Student: A phenylalanine on a helix, flanked by charged residues, stands out in this site on a DUF5615 domain-containing protein from the Bacteroidota/Chlorobiota group.

The target sequence is: MKILFDANLSYRLVKKLAEIYPECLHVNRTGLPIPAIDRDIWDWGEKNDCIIVTNDEDFLNLSIQLGAPPKVVLLQIGNQSTTQIARILTERFEDIKALYLAEDYHVLEIF

The starting nanobody is: EVQLVESGGGLVQAGGSLRLSCVASGINADILLMAWYRQPPGNERDWVATIFGRYTKYADSVKGRFTVSRDNAKNTLYLQMNSLEPEDTATYYCWDIINDIWGQGTLVTVSS

Predicted structure:
Amino acid sequence: MKILFDANLSYRLVKKLAEIYPECLHVNRTGLPIPAIDRDIWDWGEKNDCIIVTNDEDFLNLSIQLGAPPKVVLLQIGNQSTTQIARILTERFEDIKALYLAEDYHVLEIF
Amino acid sequence: EVQLVESGGGLVQAGGSLRLSCVASGINADILLMAWYRQPPGNERDWVATIFGRYTKYADSVKGRFTVSRDNAKNTLYLQMNSLEPEDTATYYCWDIINDIWGQGTLVTVSS
């Protein structure tokens, strides 16, 4: 299960969560241009079998328009610290794993 | 804020057993993603074990001898150490990875 963190999220999430998401990476480590455009992030995530974790609703719109893969975790939690985001992604591990395995839904929204 | 306090260290003979405790305290202190590390005298900290949810991972050097467990009612993480060897001599630390908080450590000395 590969997690791709969108550019708006801190690269420090990779270090914090490596023990439970060992294949996670940040978009700035993909080799895409910096800044990367949303469609290129989407296409990279599809090619590399990633779940995209983001707070940007544009990825929900891409999921509606294009379908899965890739699957999306959409954080609708306002301005939260990297520590709080790491806590949420740890607490929701089983939900994210269920999303990865699901055939009937492709987006997990976290409020 | 979260604070961690280790206890249970001491002097034990080789082949013996010891149980370490790490008590988490503070507002909403939880055991979500935590690890045990150890620092042998004159060396760097080495990873021992990690726990998150129902999952545990162990360093090869301690597999089968050490067991991590938790008591959520007491916000306490445990390290059960069996079949201790002199090379297990170290200061043992717990680390709350989410909050990036370390305990002060507890010294374990294994005599031959």

How do they meet?

Tutor: Numbering each chain sequentially, that residue is the target's Phe93. With Ile20 it offers a hydrophobic patch, bordered by Lys16, Glu19, Arg87 and Glu94, and all three binder CDR loops contact the site. Every structure and binding effect here is computed rather than measured.

Student: With the starting design as the incumbent, what does the CDR3 replacement D100V do?

Tutor: It is predicted to impair binding greatly. Binder Asp100 only grazes target Lys16, yet the valine mutant cannot be placed reliably. Losing a negative charge near lysine may matter, but so light a contact hardly explains the result.

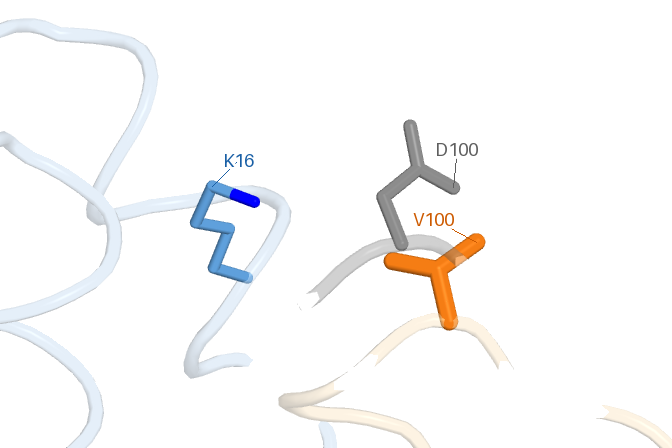
D100V near target Lys16, with the old side chain gray, the new one orange and target residues blue. Here and below, any dashes link polar atoms that lie close in one sampled model; a bond that most other predictions lack is treated as absent in the text.

Student: What about D30S in CDR1 with I97R in CDR3?

Tutor: Predicted binding is reduced, and the pose is uncertain. Binder Asp30 forms a salt bridge with target Arg87, while binder Ile97 rests against target Lys16. Serine gives up the charge pair and arginine brings like charges together, so either could be responsible.

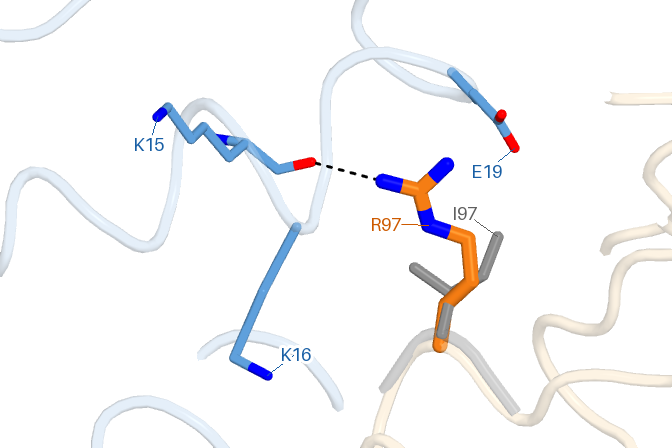
I97R beside target Lys15, Lys16 and Glu19.

Student: And N28S with L33N, both in CDR1?

Tutor: This mutant is far inferior by the score, with no dependable pose. Binder Asn28 only brushes target Arg87, whereas binder Leu33 lies against target Ile20. A polar amide probably suits that hydrocarbon neighbour poorly, though the two effects cannot be separated.

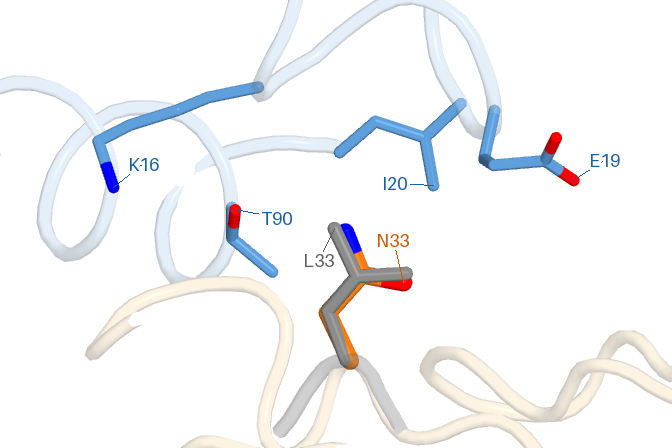
L33N laid onto the incumbent's pose, with target Lys16, Glu19, Ile20 and Thr90.

Student: How does F52Y in CDR2 fare?

Tutor: It is predicted to bind much worse. Binder Phe52 nestles against target Ile20 and Phe93. Tyrosine keeps the ring, but its hydroxyl may be crowded or lack a hydrogen-bond partner there. Its own contacts remain unresolved.

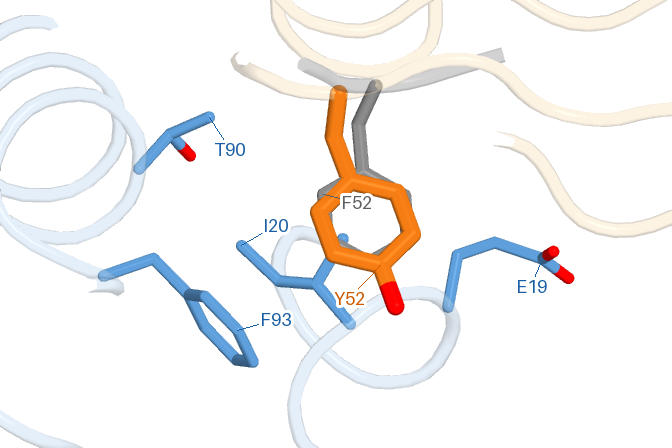
F52Y among target Glu19, Ile20, Thr90 and Phe93.

Student: Suppose F52L comes with K57A, also in CDR2?

Tutor: Predicted binding is sharply reduced, and no clear placement emerges. Leucine offers target Ile20 and Phe93 less surface than the ring does, and alanine cannot keep binder Lys57's salt bridge to target Glu19. Both losses may contribute.

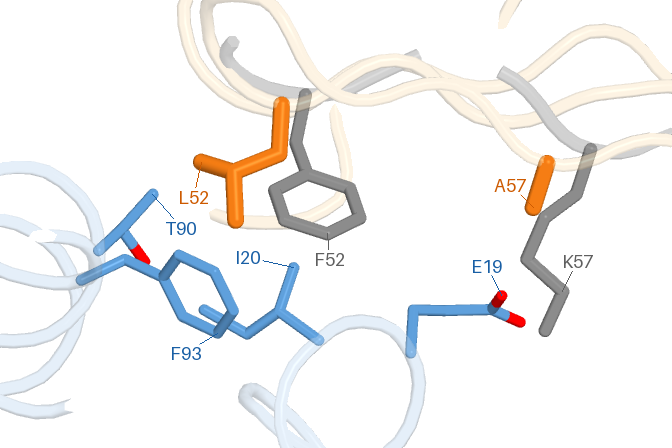
F52L and K57A with target Glu19, Ile20, Thr90 and Phe93.

Student: What happens with I98T and D100G in CDR3?

Tutor: Together they are predicted to impair binding severely, leaving the pose in doubt. Binder Ile98 presses against target Ala86 and Arg87, and makes a backbone hydrogen bond with target Lys16. Threonine is smaller and more polar, while glycine removes a charge and may loosen the loop.

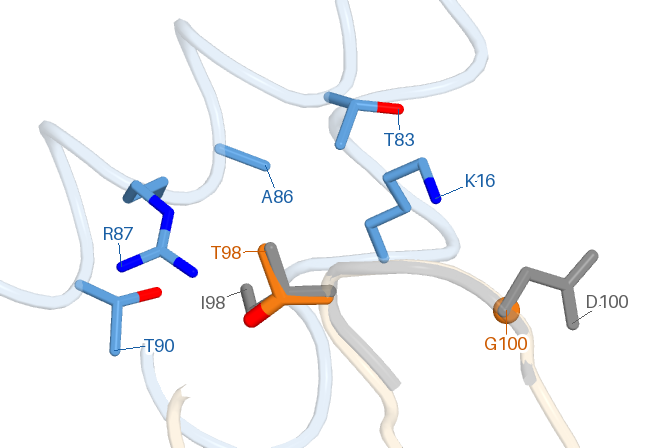
I98T and D100G laid onto the incumbent's pose, near target Lys16, Ala86 and Arg87.

Student: And F52I alone?

Tutor: It is far inferior by the score and lacks a trustworthy pose. Isoleucine is hydrophobic too, so greasiness alone seems insufficient. Its branched shape probably cannot cover target Ile20 and Phe93 as a flat ring does.

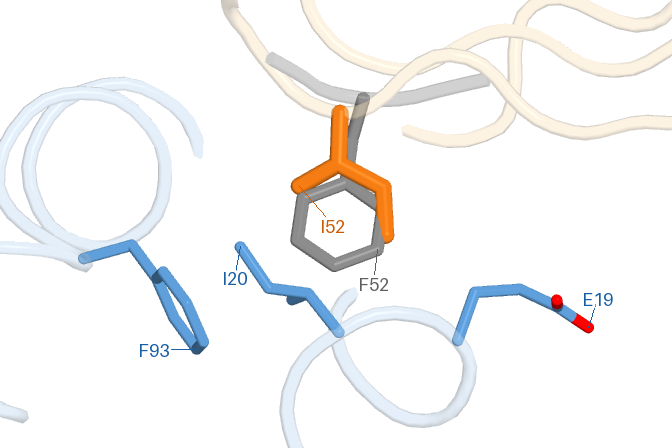
F52I beside target Glu19, Ile20 and Phe93.

Student: What does I98V do?

Tutor: This mutant is predicted to bind much worse, and its placement is unclear. Valine is just one carbon smaller and could still make the backbone hydrogen bond. That suggests isoleucine's full reach toward target Ala86 and Arg87 matters.

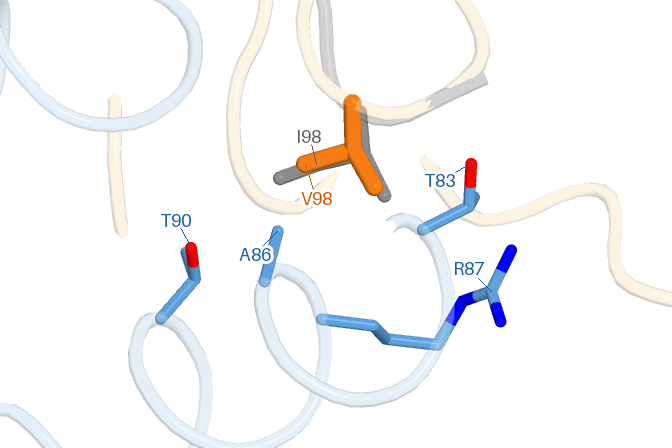
I98V with target Thr83, Ala86, Arg87 and Thr90.

Student: How about T50S with F52L in CDR2?

Tutor: Predicted binding is reduced, without a reliable pose. Binder Thr50 touches and hydrogen-bonds to target Glu19. Serine keeps the hydroxyl but drops a methyl, and leucine again removes the ring facing target Ile20 and Phe93. The setback is milder than with F52L and K57A, so the accompanying replacement seems to count.

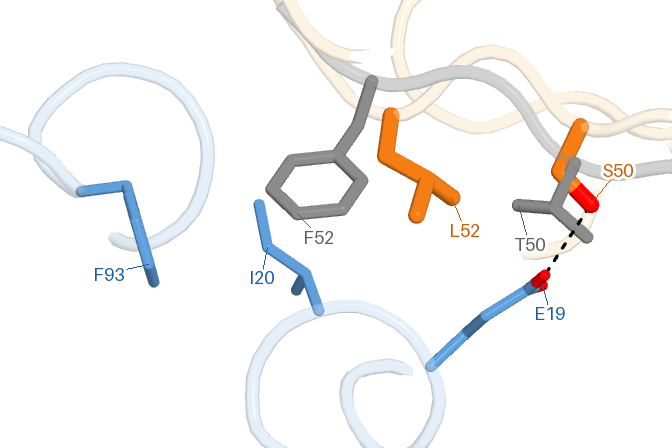
T50S and F52L near target Glu19, Ile20 and Phe93.

Student: And L32G with L33Y in CDR1?

Tutor: The pair is predicted to impair binding heavily, and its contacts cannot be assigned. Binder Leu32 lies across target Arg87, Thr90 and Glu91, whose side chains offer carbon surface despite their polar groups. Glycine forfeits that packing, and tyrosine may be too bulky where binder Leu33 meets target Ile20.

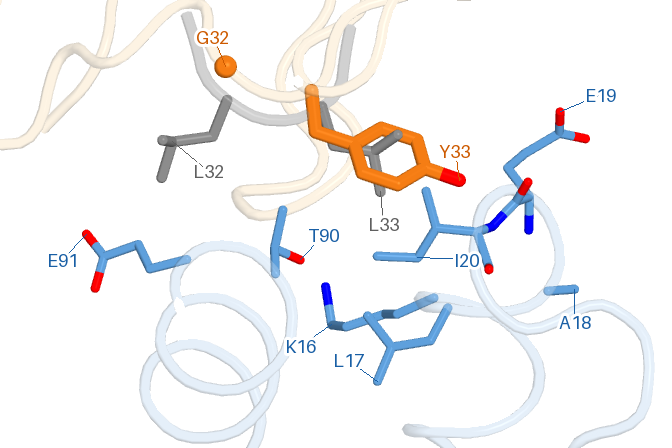
L32G and L33Y laid onto the incumbent's pose, near target Ile20, Thr90 and Glu91.

Student: What about F52W?

Tutor: It is predicted to bind better and becomes the incumbent. Binder Trp52 keeps the contacts with target Ile20 and Phe93, and its broader ring system plausibly covers them more fully. Elsewhere, binder Ile97 gains contact with target Glu19, and binder Asp30 no longer sits near the like charge of target Glu91.

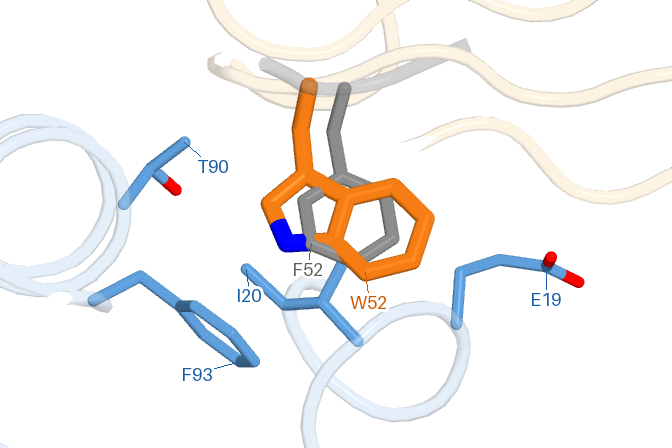
F52W among target Glu19, Ile20, Thr90 and Phe93.

Student: From there, what do W52R and I97A do?

Tutor: Predicted binding is greatly reduced, with no convincing pose. Arginine puts a charge at the position facing target Ile20 and Phe93, and alanine trims the side chain resting on target Lys16 and Glu19. Either could undermine the packing.

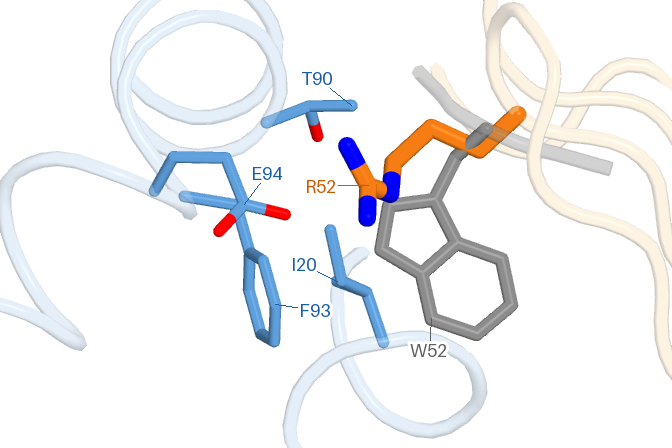
W52R with target Ile20, Thr90, Phe93 and Glu94.

Student: And N28G with I31L in CDR1?

Tutor: This mutant is superior by the score, so both replacements join Trp52 in the incumbent. Binder Asn28 by now leans on target Arg87, which glycine only skims, and neither residue at binder position 31 has a lasting target contact. The contacts do not explain the gain; a change in loop shape is one possibility.

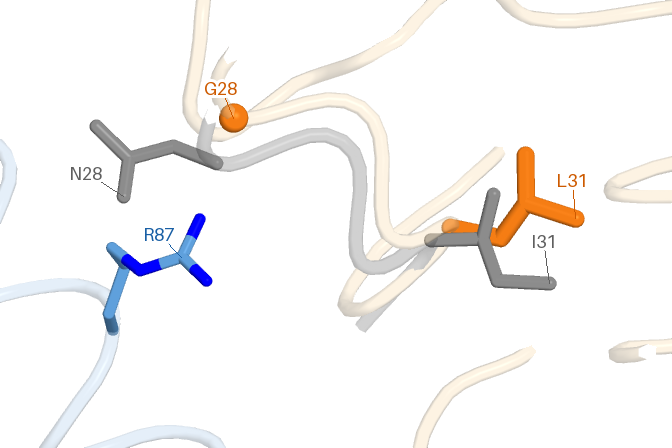
N28G and I31L with target Arg87.

Student: What does G28D do?

Tutor: Predicted binding is essentially unchanged, so Gly28 stays. Aspartate could in principle pair with target Arg87, but like glycine it makes only glancing contact.

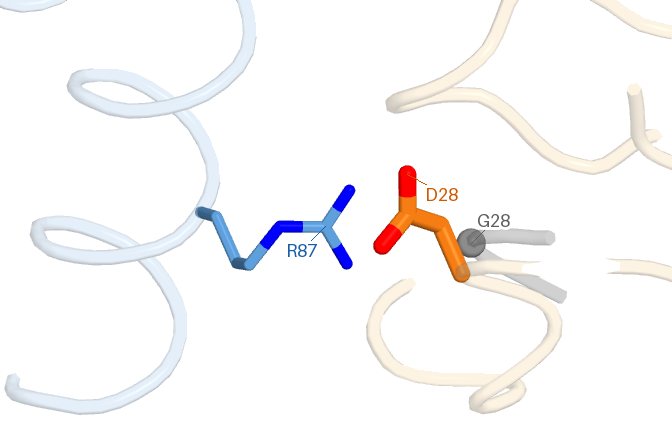
G28D near target Arg87.

Student: How do I97E and N99H in CDR3 fare?

Tutor: The mutant is predicted to bind far worse, and its pose is unsettled. Binder Ile97 contacts target Lys16 and Glu19, so glutamate might attract the first but repel the second while sacrificing hydrophobic surface. Binder Asn99 scarcely reaches target Thr83, though histidine may share the blame.

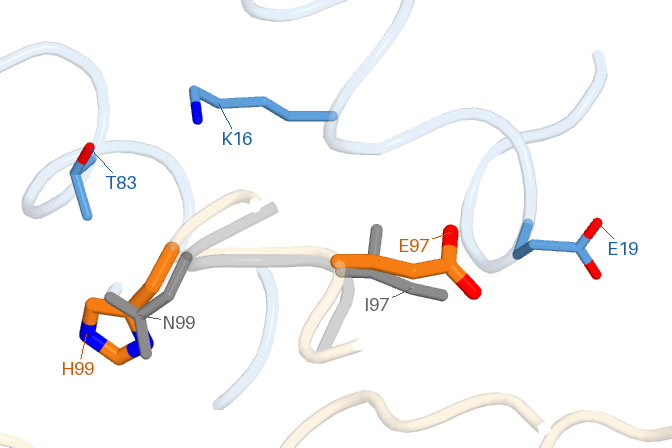
I97E and N99H with target Lys16, Glu19 and Thr83.

Student: What about W52M with N99T?

Tutor: It is far inferior by the score and cannot be positioned with confidence. The incumbent's Trp52 spans target Ile20, Thr90 and Phe93, which slender, flexible methionine probably cannot match. Threonine's effect at the marginal contact with target Thr83 is not isolated.

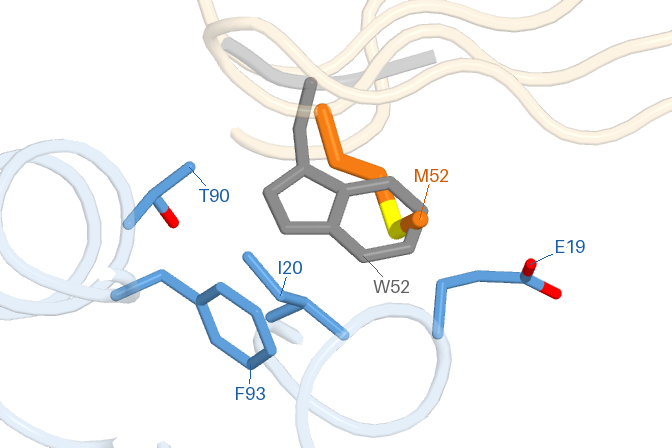
W52M among target Glu19, Ile20, Thr90 and Phe93.

Student: And R54K in CDR2?

Tutor: Predicted binding stays about the same, and the incumbent keeps Arg54. Lysine loses arginine's packing against target Glu94 but preserves the salt bridge, suggesting that charge matters more than shape here.

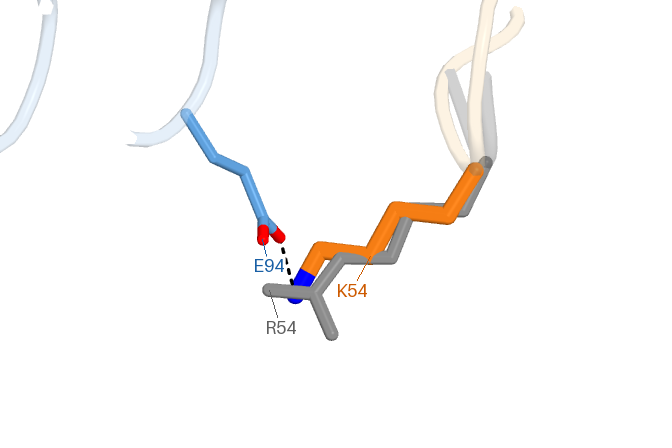
R54K beside target Glu94.

Student: What happens when G28D accompanies W52L?

Tutor: The combination is predicted to impair binding greatly, with no secure pose. Since G28D alone, near target Arg87, makes little difference, leucine is the likely cause, presumably covering too little of target Ile20, Thr90 and Phe93.

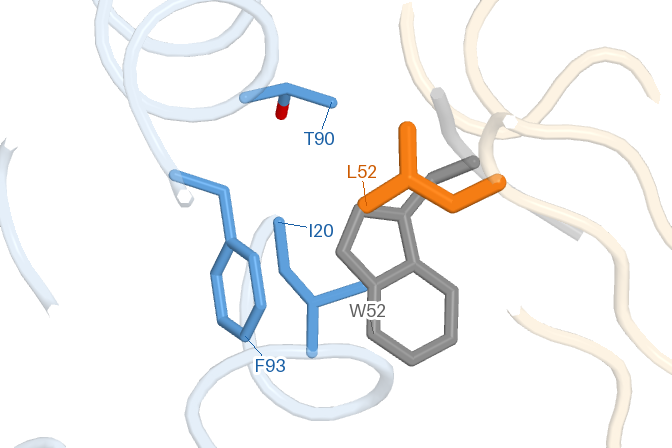
W52L with target Ile20, Thr90 and Phe93.

Student: Which design comes out best overall?

Tutor: The one carrying N28G, I31L and F52W. It is predicted to bind far better than the start, with moderate confidence in the modelled interface.

Its sequence is: EVQLVESGGGLVQAGGSLRLSCVASGIGADLLLMAWYRQPPGNERDWVATIWGRYTKYADSVKGRFTVSRDNAKNTLYLQMNSLEPEDTATYYCWDIINDIWGQGTLVTVSS

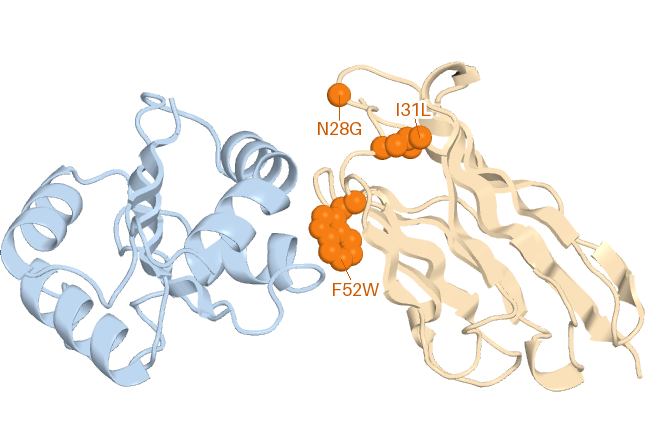
The final complex, with the target pale blue, the binder pale orange and side chains that differ from the start as orange spheres.

Student: So what does this target want from a binder?

Tutor: The predictions favor a broad aromatic side chain at binder position 52, over target Ile20, Thr90 and Phe93. Tryptophan leads phenylalanine, while tyrosine and isoleucine fall far behind. They also favor binder Ile98 against target Ala86 and Arg87 and, judging only from paired replacements, keeping the binder's aliphatic Leu32, Leu33 and Ile97.

Around that core, the model pairs binder Asp30 with target Arg87, and arginine or lysine at binder position 54 with target Glu94. The binder's Thr50 and framework Tyr37 hydrogen-bond to target Glu19, whose backbone is met by binder Lys57. The binder's Gly28 and Leu31 are favored together despite little contact. Above all, the predictions argue against shrinking the hydrophobic core residues or making them polar or charged.